Student: Our target is 5-carboxymethyl-2-hydroxymuconate Delta-isomerase, a bacterial enzyme that helps break down aromatic compounds, and our binder is a small helical protein of 82 residues.
The target's sequence: MPQIAIEYSANLEGAFDPAALASALHATAAEAIGVELESCKTRLVPVERWVIGDGGPRHAMLHVDFRILSGRDQAAKTRLGEGLLARAAEALKGAEGRFDLQVTVEVHDLDRANYHKISLARAG
The starting design: SMNSSELVEATEDFMGVMEAGDRSPETRAGLRALAAAIKAELRRVKRELRRNGGAEAEKLRRKIRILEINLSDVVDMLDEFP

Predicted complex (target, then binder):
Amino acid sequence: MPQIAIEYSANLEGAFDPAALASALHATAAEAIGVELESCKTRLVPVERWVIGDGGPRHAMLHVDFRILSGRDQAAKTRLGEGLLARAAEALKGAEGRFDLQVTVEVHDLDRANYHKISLARAG
Amino acid sequence: SMNSSELVEATEDFMGVMEAGDRSPETRAGLRALAAAIKAELRRVKRELRRNGGAEAEKLRRKIRILEINLSDVVDMLDEFP
Repeated sequence: MPQIAIEYSANLEGAFDPAALASALHATAAEAIGVELESCKTRLVPVERWVIGDGGPRHAMLHVDFRILSGRDQAAKTRLGEGLLARAAEALKGAEGRFDLQVTVEVHDLDRANYHKISLARAG
Repeated sequence: SMNSSELVEATEDFMGVMEAGDRSPETRAGLRALAAAIKAELRRVKRELRRNGGAEAEKLRRKIRILEINLSDVVDMLDEFP
């Protein structure tokens, strides 16, 4: 199920590998909360216009919005969030020192009654 | 004969049922059946792992970890019954 968005300020383009980060987050979720890799869906969103603090040119950000079906306890969600943050920090090691960089993660429960899914199999 | 993905989906479905407050004998029985199915699938995957190396073995190890977490979740849900 997980619905994931990685939003990052466009000045980070070329400074990290967004697809590799998405793969690392999927593996983290499988190991932390037992979801299948194939159920994880990530949107990679370069943010073309951003303002952080005073608006200085060195500010950069990356934010992970990680949404899961409700029913897991807080300890599981805390372990997930900490693991996701660790992976994002690792992915951005090459950007250290080049930016005033803030990395954040949110883990949200989705309302089960209002989450709808269908899988449409590809024919031959 | 549920595959790994079906067992994970069933575990998540029961999380919703338990969140809604269902503690019926039928739900307990369903959780027990699911635990048994996960254990059976774990045995099958562990046998398959012994016959494989490389990337396939790594894929099977991940499947084992996923199933172990789901079994733990099912057991935790069963602990909520009187």
How does this design sit on the target?

Tutor: Two of its three helices do the work. On helix 1, the binder's Val8 rests against the target's Glu36, Glu12 forms a salt bridge with Arg72, Met15 lies against Arg72, and Glu19 pairs with Arg112 and hydrogen-bonds to Ser70. On helix 3, Arg62 covers the target's Leu37, Arg65 forms a salt bridge with Glu31, Ile66 and Ile69 cover a patch around Ala30, Ile33 and Gly34, and Asn70 hydrogen-bonds to the backbone of Gly34. Both the structures and the effects we discuss are what a prediction model expects, and real binding may differ.

Student: Start with helix 3. Does I69R cost us anything in binding to the target?

Tutor: Yes, a great deal of binding is predicted to be lost, so Ile69 stays. Ile69 nestles against the target's Glu31, Ile33 and Gly34, whereas the model can't place Arg69 with any confidence. A likely reason is that a long, charged side chain replaces an oily one on a partly oily patch.

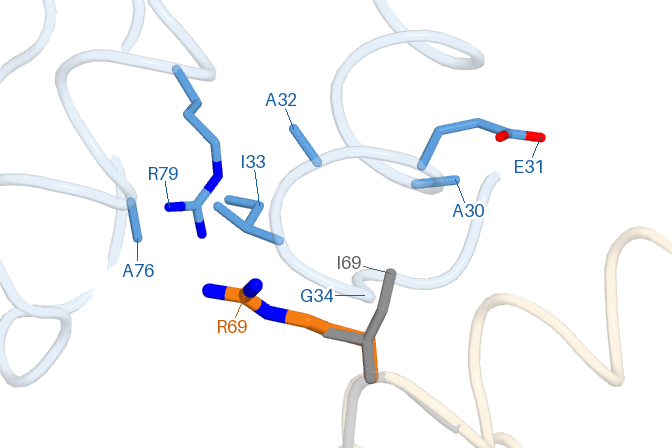
Close-up of I69R near the target's Glu31, Ile33 and Gly34, with the old side chain in gray, the new one in orange and the target's residues in blue. These views use one predicted model apiece and draw its polar contacts as dashes; the text goes by what most predictions agree on, which may be fewer bonds.

Student: Now the start of helix 1. Any binding penalty from S4V?

Tutor: None; it's a predicted bonus, and Val4 is carried forward. Ser4 only grazes the target's Glu36, while Val4 sits firmly against it. The neighbouring Ser5 also picks up a hydrogen bond to Glu36, though Val8 gives up its own packing there. The larger side chain probably gives this end of the helix more contact.

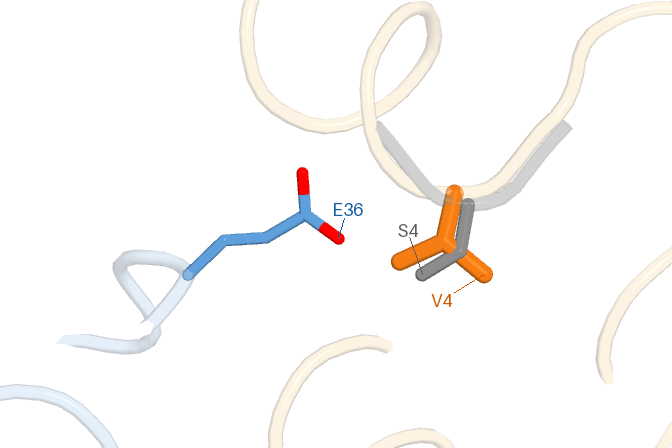
Close-up of S4V beside the target's Glu36.

Student: Next, a pair: R50K on helix 2 and D79K near the end of helix 3. Does the pair improve binding, or is it a liability?

Tutor: It improves predicted binding, and both substitutions are kept. The contacts don't tell us why: neither position has a lasting contact with the target, before or after. R50K keeps a positive charge and D79K turns a negative one positive, but since they come together, we can't say which one helps.

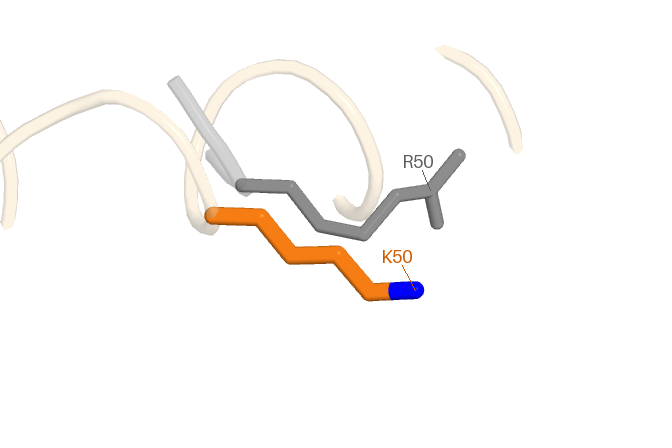
Close-up of R50K, where no target residue is close enough to be drawn.

Student: Back to helix 1. Does M15F cost us anything in binding?

Tutor: No, it is predicted to gain binding, so Phe15 joins the best design so far. Met15 and Phe15 both lie against the target's Gly71 and Arg72. With Phe15 in place, the binder's Glu12 also forms a salt bridge with Arg112. Perhaps the ring simply fills this spot better than the flexible Met chain.

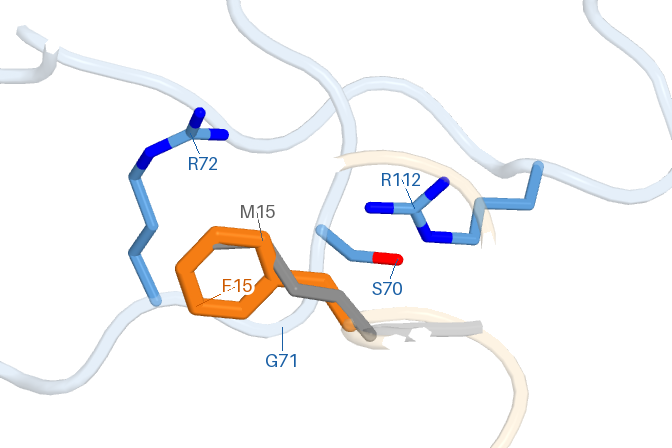
Close-up of M15F against the target's Gly71 and Arg72, with Ser70 and Arg112 nearby.

Student: Any binding penalty from D73T, on helix 3?

Tutor: Yes, a predicted penalty, and Asp73 stays. Asp73 makes only slight contact with the target's Ile33, and Thr73 has no lasting contact at all. That is a small loss, so the contacts explain the result only in part.

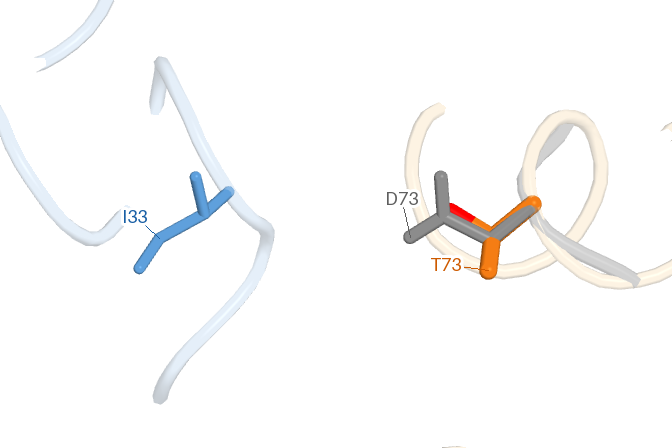
Close-up of D73T near the target's Ile33.

Student: Does V8A improve binding, or is it a liability?

Tutor: It's a predicted liability, so Val8 remains. In the best design so far, Val8 lightly touches the target's Gly34 and Glu36. Ala8 keeps only the touch on Gly34. The smaller side chain probably leaves part of the surface uncovered.

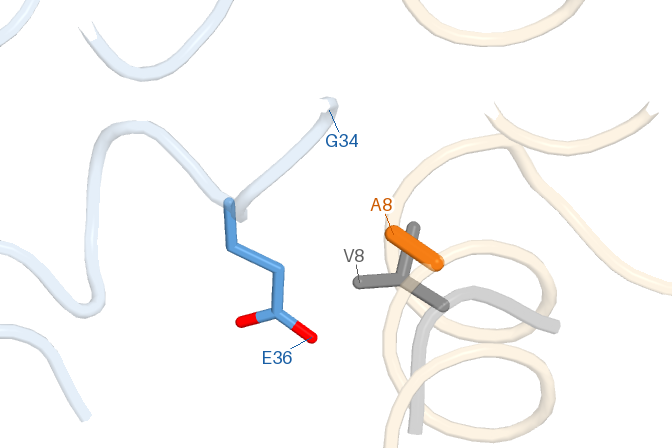
Close-up of V8A near the target's Gly34 and Glu36.

Student: Gly16 sits in the middle of helix 1. Does G16A cost us anything?

Tutor: Yes, binding is predicted to weaken, and Gly16 is retained. That may look odd, because Ala16 rests more fully on the target's Arg112 than Gly16 does. But the binder's Glu12 loses its contact with Leu69. Even one added methyl group may be enough to disturb a close fit.

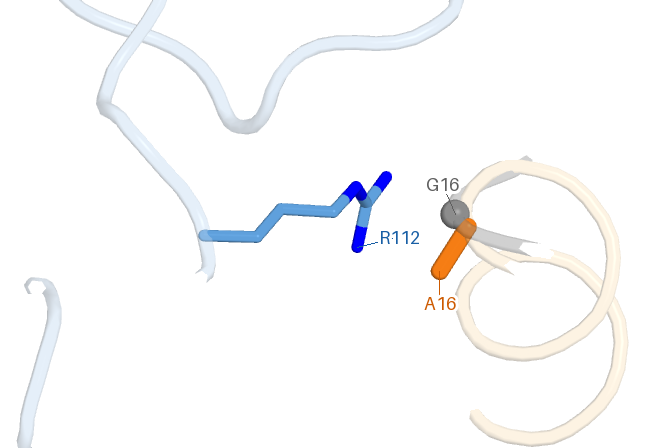
Close-up of G16A beside the target's Arg112.

Student: What about G16Y together with I69L? Any binding penalty?

Tutor: Yes, a heavy one is predicted, and neither substitution is kept. Tyr16 lies against the target's Arg112 and Ala113, and Leu69 still covers Glu31, Ile33 and Gly34, as Ile69 does. What disappears is elsewhere: Glu12's salt bridge with Arg112 and Arg65's with Glu31. The bulk of Tyr16 may be to blame, but this variant can't separate it from I69L.

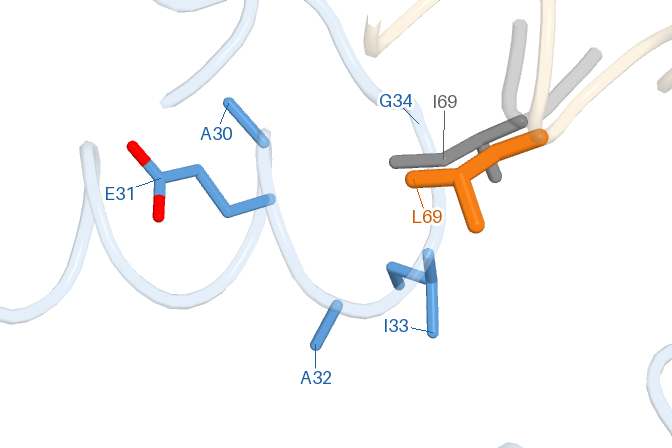
Close-up of I69L near the target's Glu31, Ile33 and Gly34.

Student: Phe15 is now our residue at that position. Does F15W improve binding, or is it a liability?

Tutor: It's a predicted liability, and Phe15 stays. Trp15 touches the same target residues, Gly71 and Arg72, so the contact list doesn't explain the drop. Trp is also aromatic but larger, and it may be too big for the space.

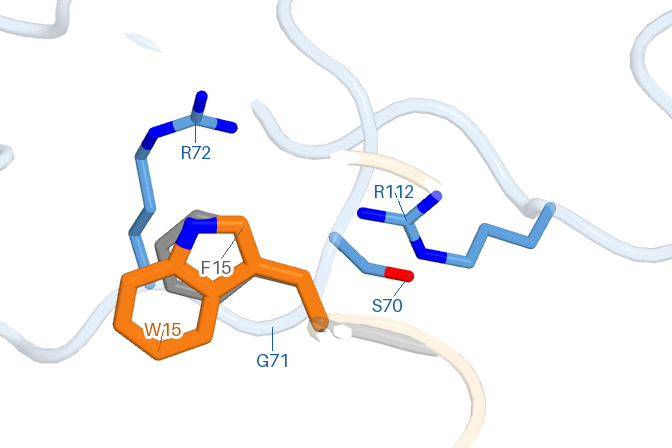
Close-up of F15W against the target's Gly71 and Arg72.

Student: Another pair: G16D with I69T. Does it cost us anything in binding?

Tutor: Yes, a large loss is predicted, and both are dropped. Asp16 rests on the target's Arg112. Thr69's side chain hydrogen-bonds to the backbone of Glu31 and still covers Ile33 and Gly34. So contacts are gained, yet the prediction is much poorer. Thr is less oily than Ile, which may matter here, but the two effects can't be told apart.

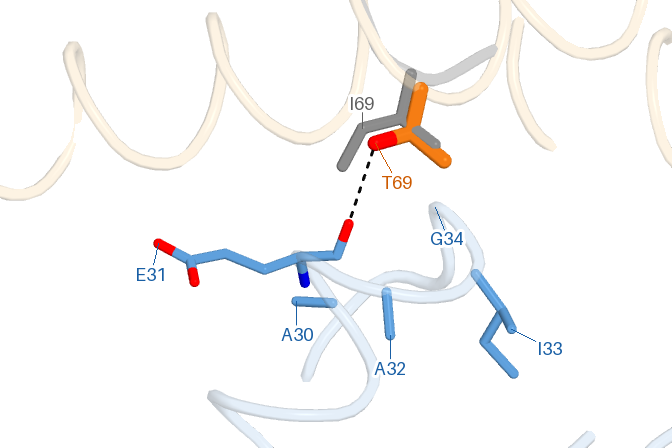
Close-up of I69T near the target's Glu31, Ile33 and Gly34.

Student: Any binding penalty from S5D combined with E19D, both on helix 1?

Tutor: Yes, a severe predicted one, so Ser5 and Glu19 remain. Ser5 hydrogen-bonds to the target's Glu36; Asp5 instead places a negative charge close to that negative residue. Asp19 keeps the hydrogen bond to Ser70 but loses the salt bridge with Arg112 and the packing on Ser70 and Gly71. Repulsion at one site and a shorter reach at the other could both contribute, in unknown shares.

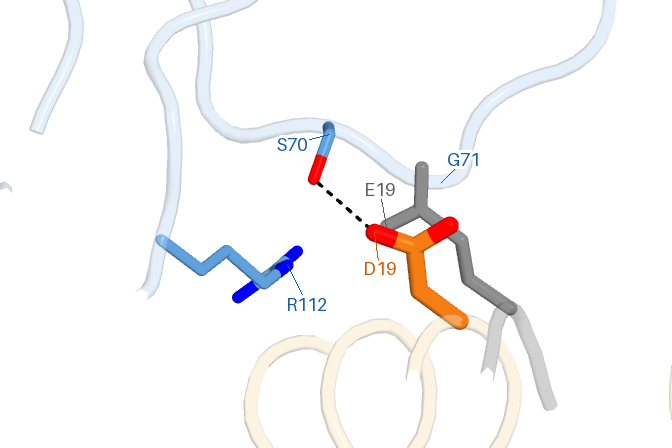
Close-up of E19D near the target's Ser70, Gly71 and Arg112.

Student: Suppose F15W comes with R65H on helix 3. Does that improve binding, or is it a liability?

Tutor: It's a predicted liability, and neither is adopted. Trp15 again rests on the target's Gly71 and Arg72. His65 swaps Arg65's salt bridge with Glu31 for a hydrogen bond to that residue's backbone, and Ile69 loses its contact with Glu31. Since F15W alone is already predicted to hurt, we can't tell how much R65H adds.

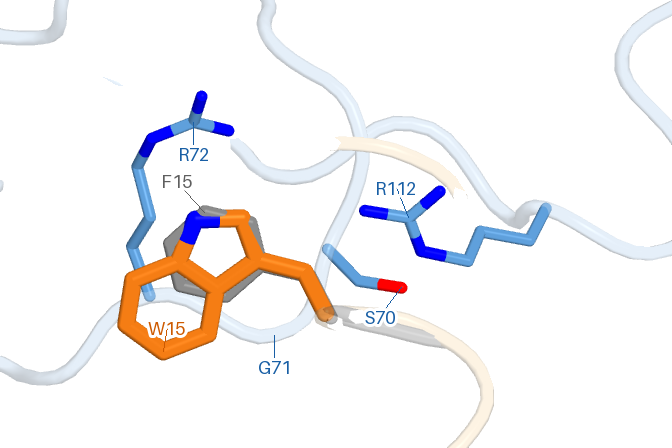
Close-up of F15W, from the variant that also carries R65H, near the target's Gly71 and Arg72.

Student: Does I66M, also on helix 3, cost us anything?

Tutor: Yes, some binding is predicted to be lost, and Ile66 stays. Ile66 covers the target's Ala30 and Gly34. Met66 keeps Gly34 but trades Ala30 for Glu36. Moving an oily side chain from a small oily neighbour to a charged one is probably a poor exchange.

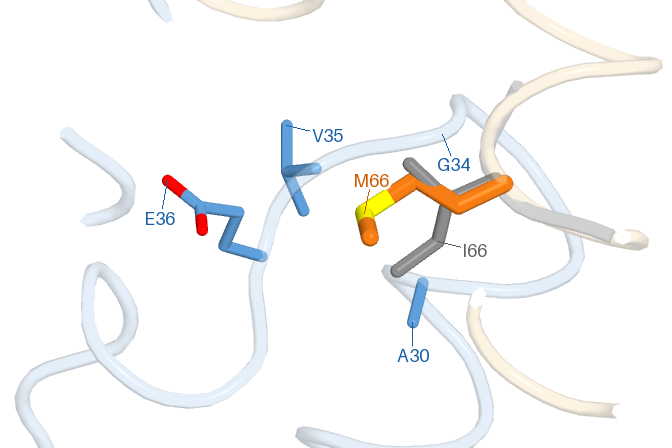
Close-up of I66M near the target's Ala30, Gly34 and Glu36.

Student: Let's return to position 69 with a negative charge. Any binding penalty from I69E?

Tutor: Yes, a predicted penalty, so Ile69 holds its place. Glu69 touches the target's Ala32, Ile33 and Gly34 and gains a salt bridge with Arg79, but no longer packs against Glu31. The new salt bridge doesn't rescue it. As with I69R, the likely problem is a charge where an oily side chain had been.

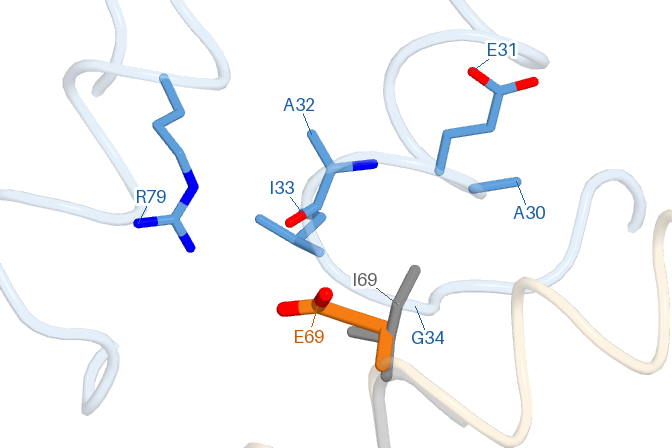
Close-up of I69E near the target's Ile33, Gly34 and Arg79.

Student: Now E12D on helix 1 with R62T on helix 3. Does the pair improve binding, or is it a liability?

Tutor: It's a predicted liability, and both are left out. Glu12 pairs with the target's Arg72 and Arg112 and also packs on Leu69 and Arg112. Asp12 keeps both salt bridges but not the packing, perhaps because it is shorter. Thr62, meanwhile, loses Arg62's cover over Leu37. Either change could be responsible.

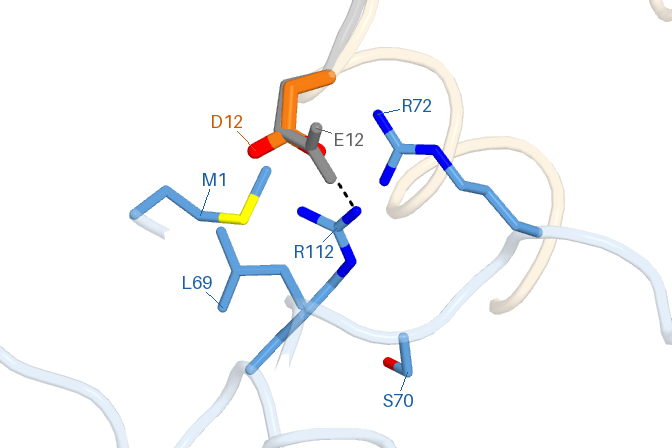
Close-up of E12D near the target's Leu69, Arg72 and Arg112.

Student: Does S5Y cost us anything in binding?

Tutor: Yes, binding is predicted to drop, and Ser5 is kept. Tyr5 seems to gain: it lies on the target's Glu36 and Glu38 and hydrogen-bonds to Lys117. It does lose Ser5's hydrogen bond to Glu36. The contacts don't settle the matter, though so large a side chain may upset the fit.

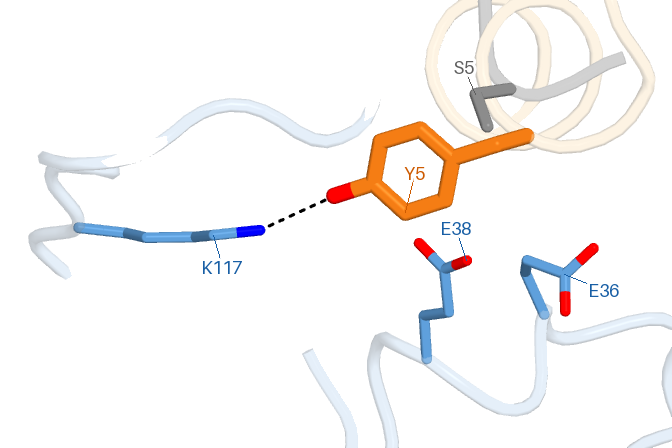
Close-up of S5Y near the target's Glu36, Glu38 and Lys117.

Student: E12Q removes a charge but keeps the length. Any binding penalty?

Tutor: Yes, one is predicted, so Glu12 stays. Gln12 keeps the hydrogen bond from its backbone to the target's Arg112, but both salt bridges, with Arg72 and Arg112, are gone, and so is the packing on Leu69. With size nearly unchanged, the missing negative charge is the likeliest cause.

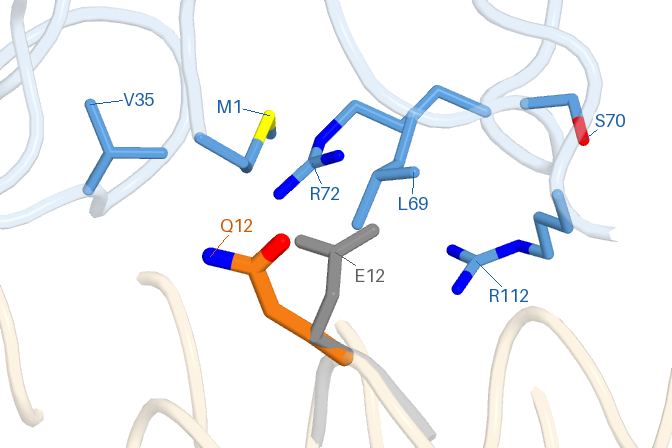
Close-up of E12Q near the target's Leu69, Arg72 and Arg112.

Student: And E12P with F15Q? Does that improve binding, or is it a liability?

Tutor: It's a serious predicted liability, and both are rejected. The model can no longer place either residue reliably, so the contacts of Glu12 and Phe15 can't be counted on. Pro tends to disrupt helices, which may be part of the reason, but F15Q also removes an aromatic ring, and the two aren't separated.

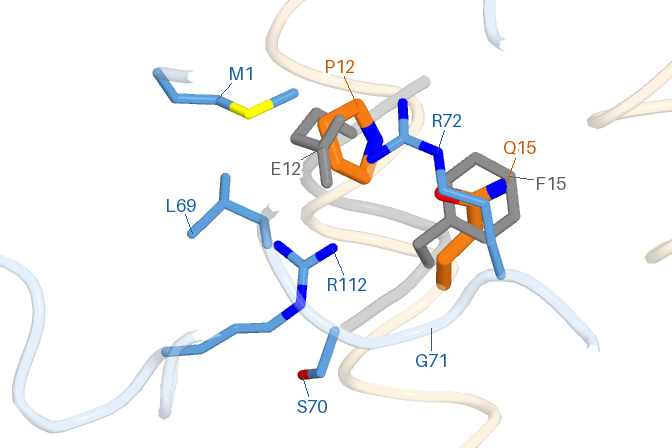
Close-up of E12P and F15Q near the target's Leu69, Gly71, Arg72 and Arg112.

Student: Does E19A cost us anything?

Tutor: Yes, binding is predicted to suffer, and Glu19 remains. Glu19 hydrogen-bonds to the target's Ser70, packs on Ser70 and Gly71, and pairs with Arg112. Ala19 offers only a faint touch on Gly71. Losing both charge and length probably accounts for it.

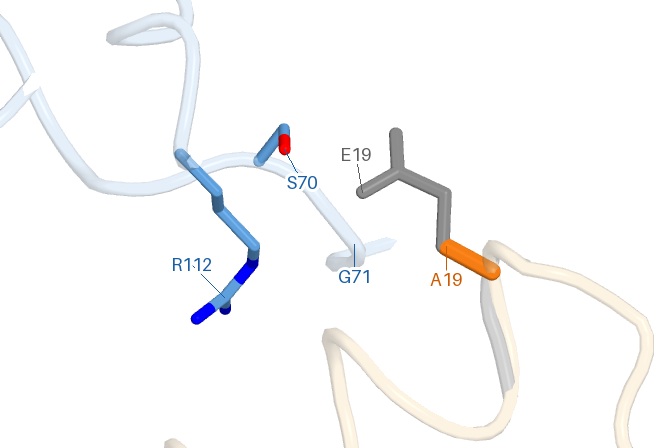
Close-up of E19A near the target's Ser70, Gly71 and Arg112.

Student: So where does that leave us?

Tutor: The overall best is the design carrying S4V, M15F, R50K and D79K, predicted to bind far better than the start.
Its sequence: SMNVSELVEATEDFFGVMEAGDRSPETRAGLRALAAAIKAELRRVKRELKRNGGAEAEKLRRKIRILEINLSDVVDMLKEFP

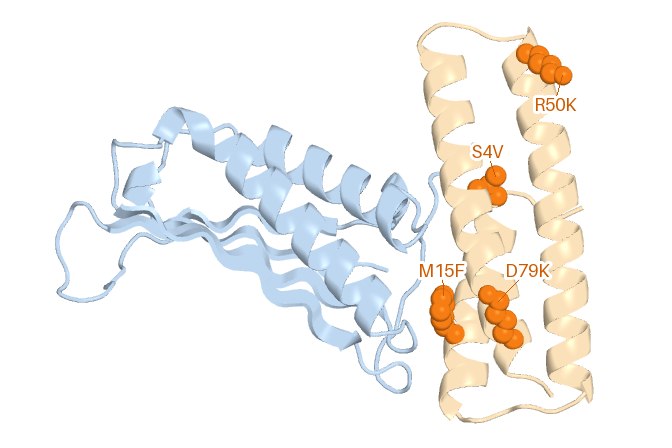
The whole final complex, with the target in pale blue, the binder in pale orange and the side chains that differ from the start as orange spheres.

Student: What does this target want from a binder, then?

Tutor: The predictions favor negative charge on helix 1 facing the target's Arg72 and Arg112. Glu suits positions 12 and 19: losing the charge is predicted to hurt at both, and the shorter Asp fares poorly too, though only in company with other changes. Between them, position 15 favors Phe over both Met and the bulkier Trp. Position 16 favors Gly; even Ala is predicted to cost binding.

Near the target's Glu36, the predictions favor Val at positions 4 and 8 and a small, uncharged Ser at 5. An acid at 5 looks unwise, though it was only seen alongside E19D.

On helix 3, Ile is favored at 66 and 69, against the patch around Ala30, Ile33 and Gly34. At 69, either charge is predicted to hurt; Leu and Thr appear only beside changes at Gly16, so their own effect is unclear. Arg65, facing Glu31, and Arg62, over Leu37, look worth keeping, but their replacements were never seen alone. Asn70 was never varied, so its hydrogen bond to Gly34 is a sensible contact to keep, not a proven need.

Finally, more contacts don't guarantee a better prediction: S5Y, G16A and I69E all gain some and still lose out. And the gain from R50K and D79K comes from positions that don't touch the target, for reasons the contacts don't reveal.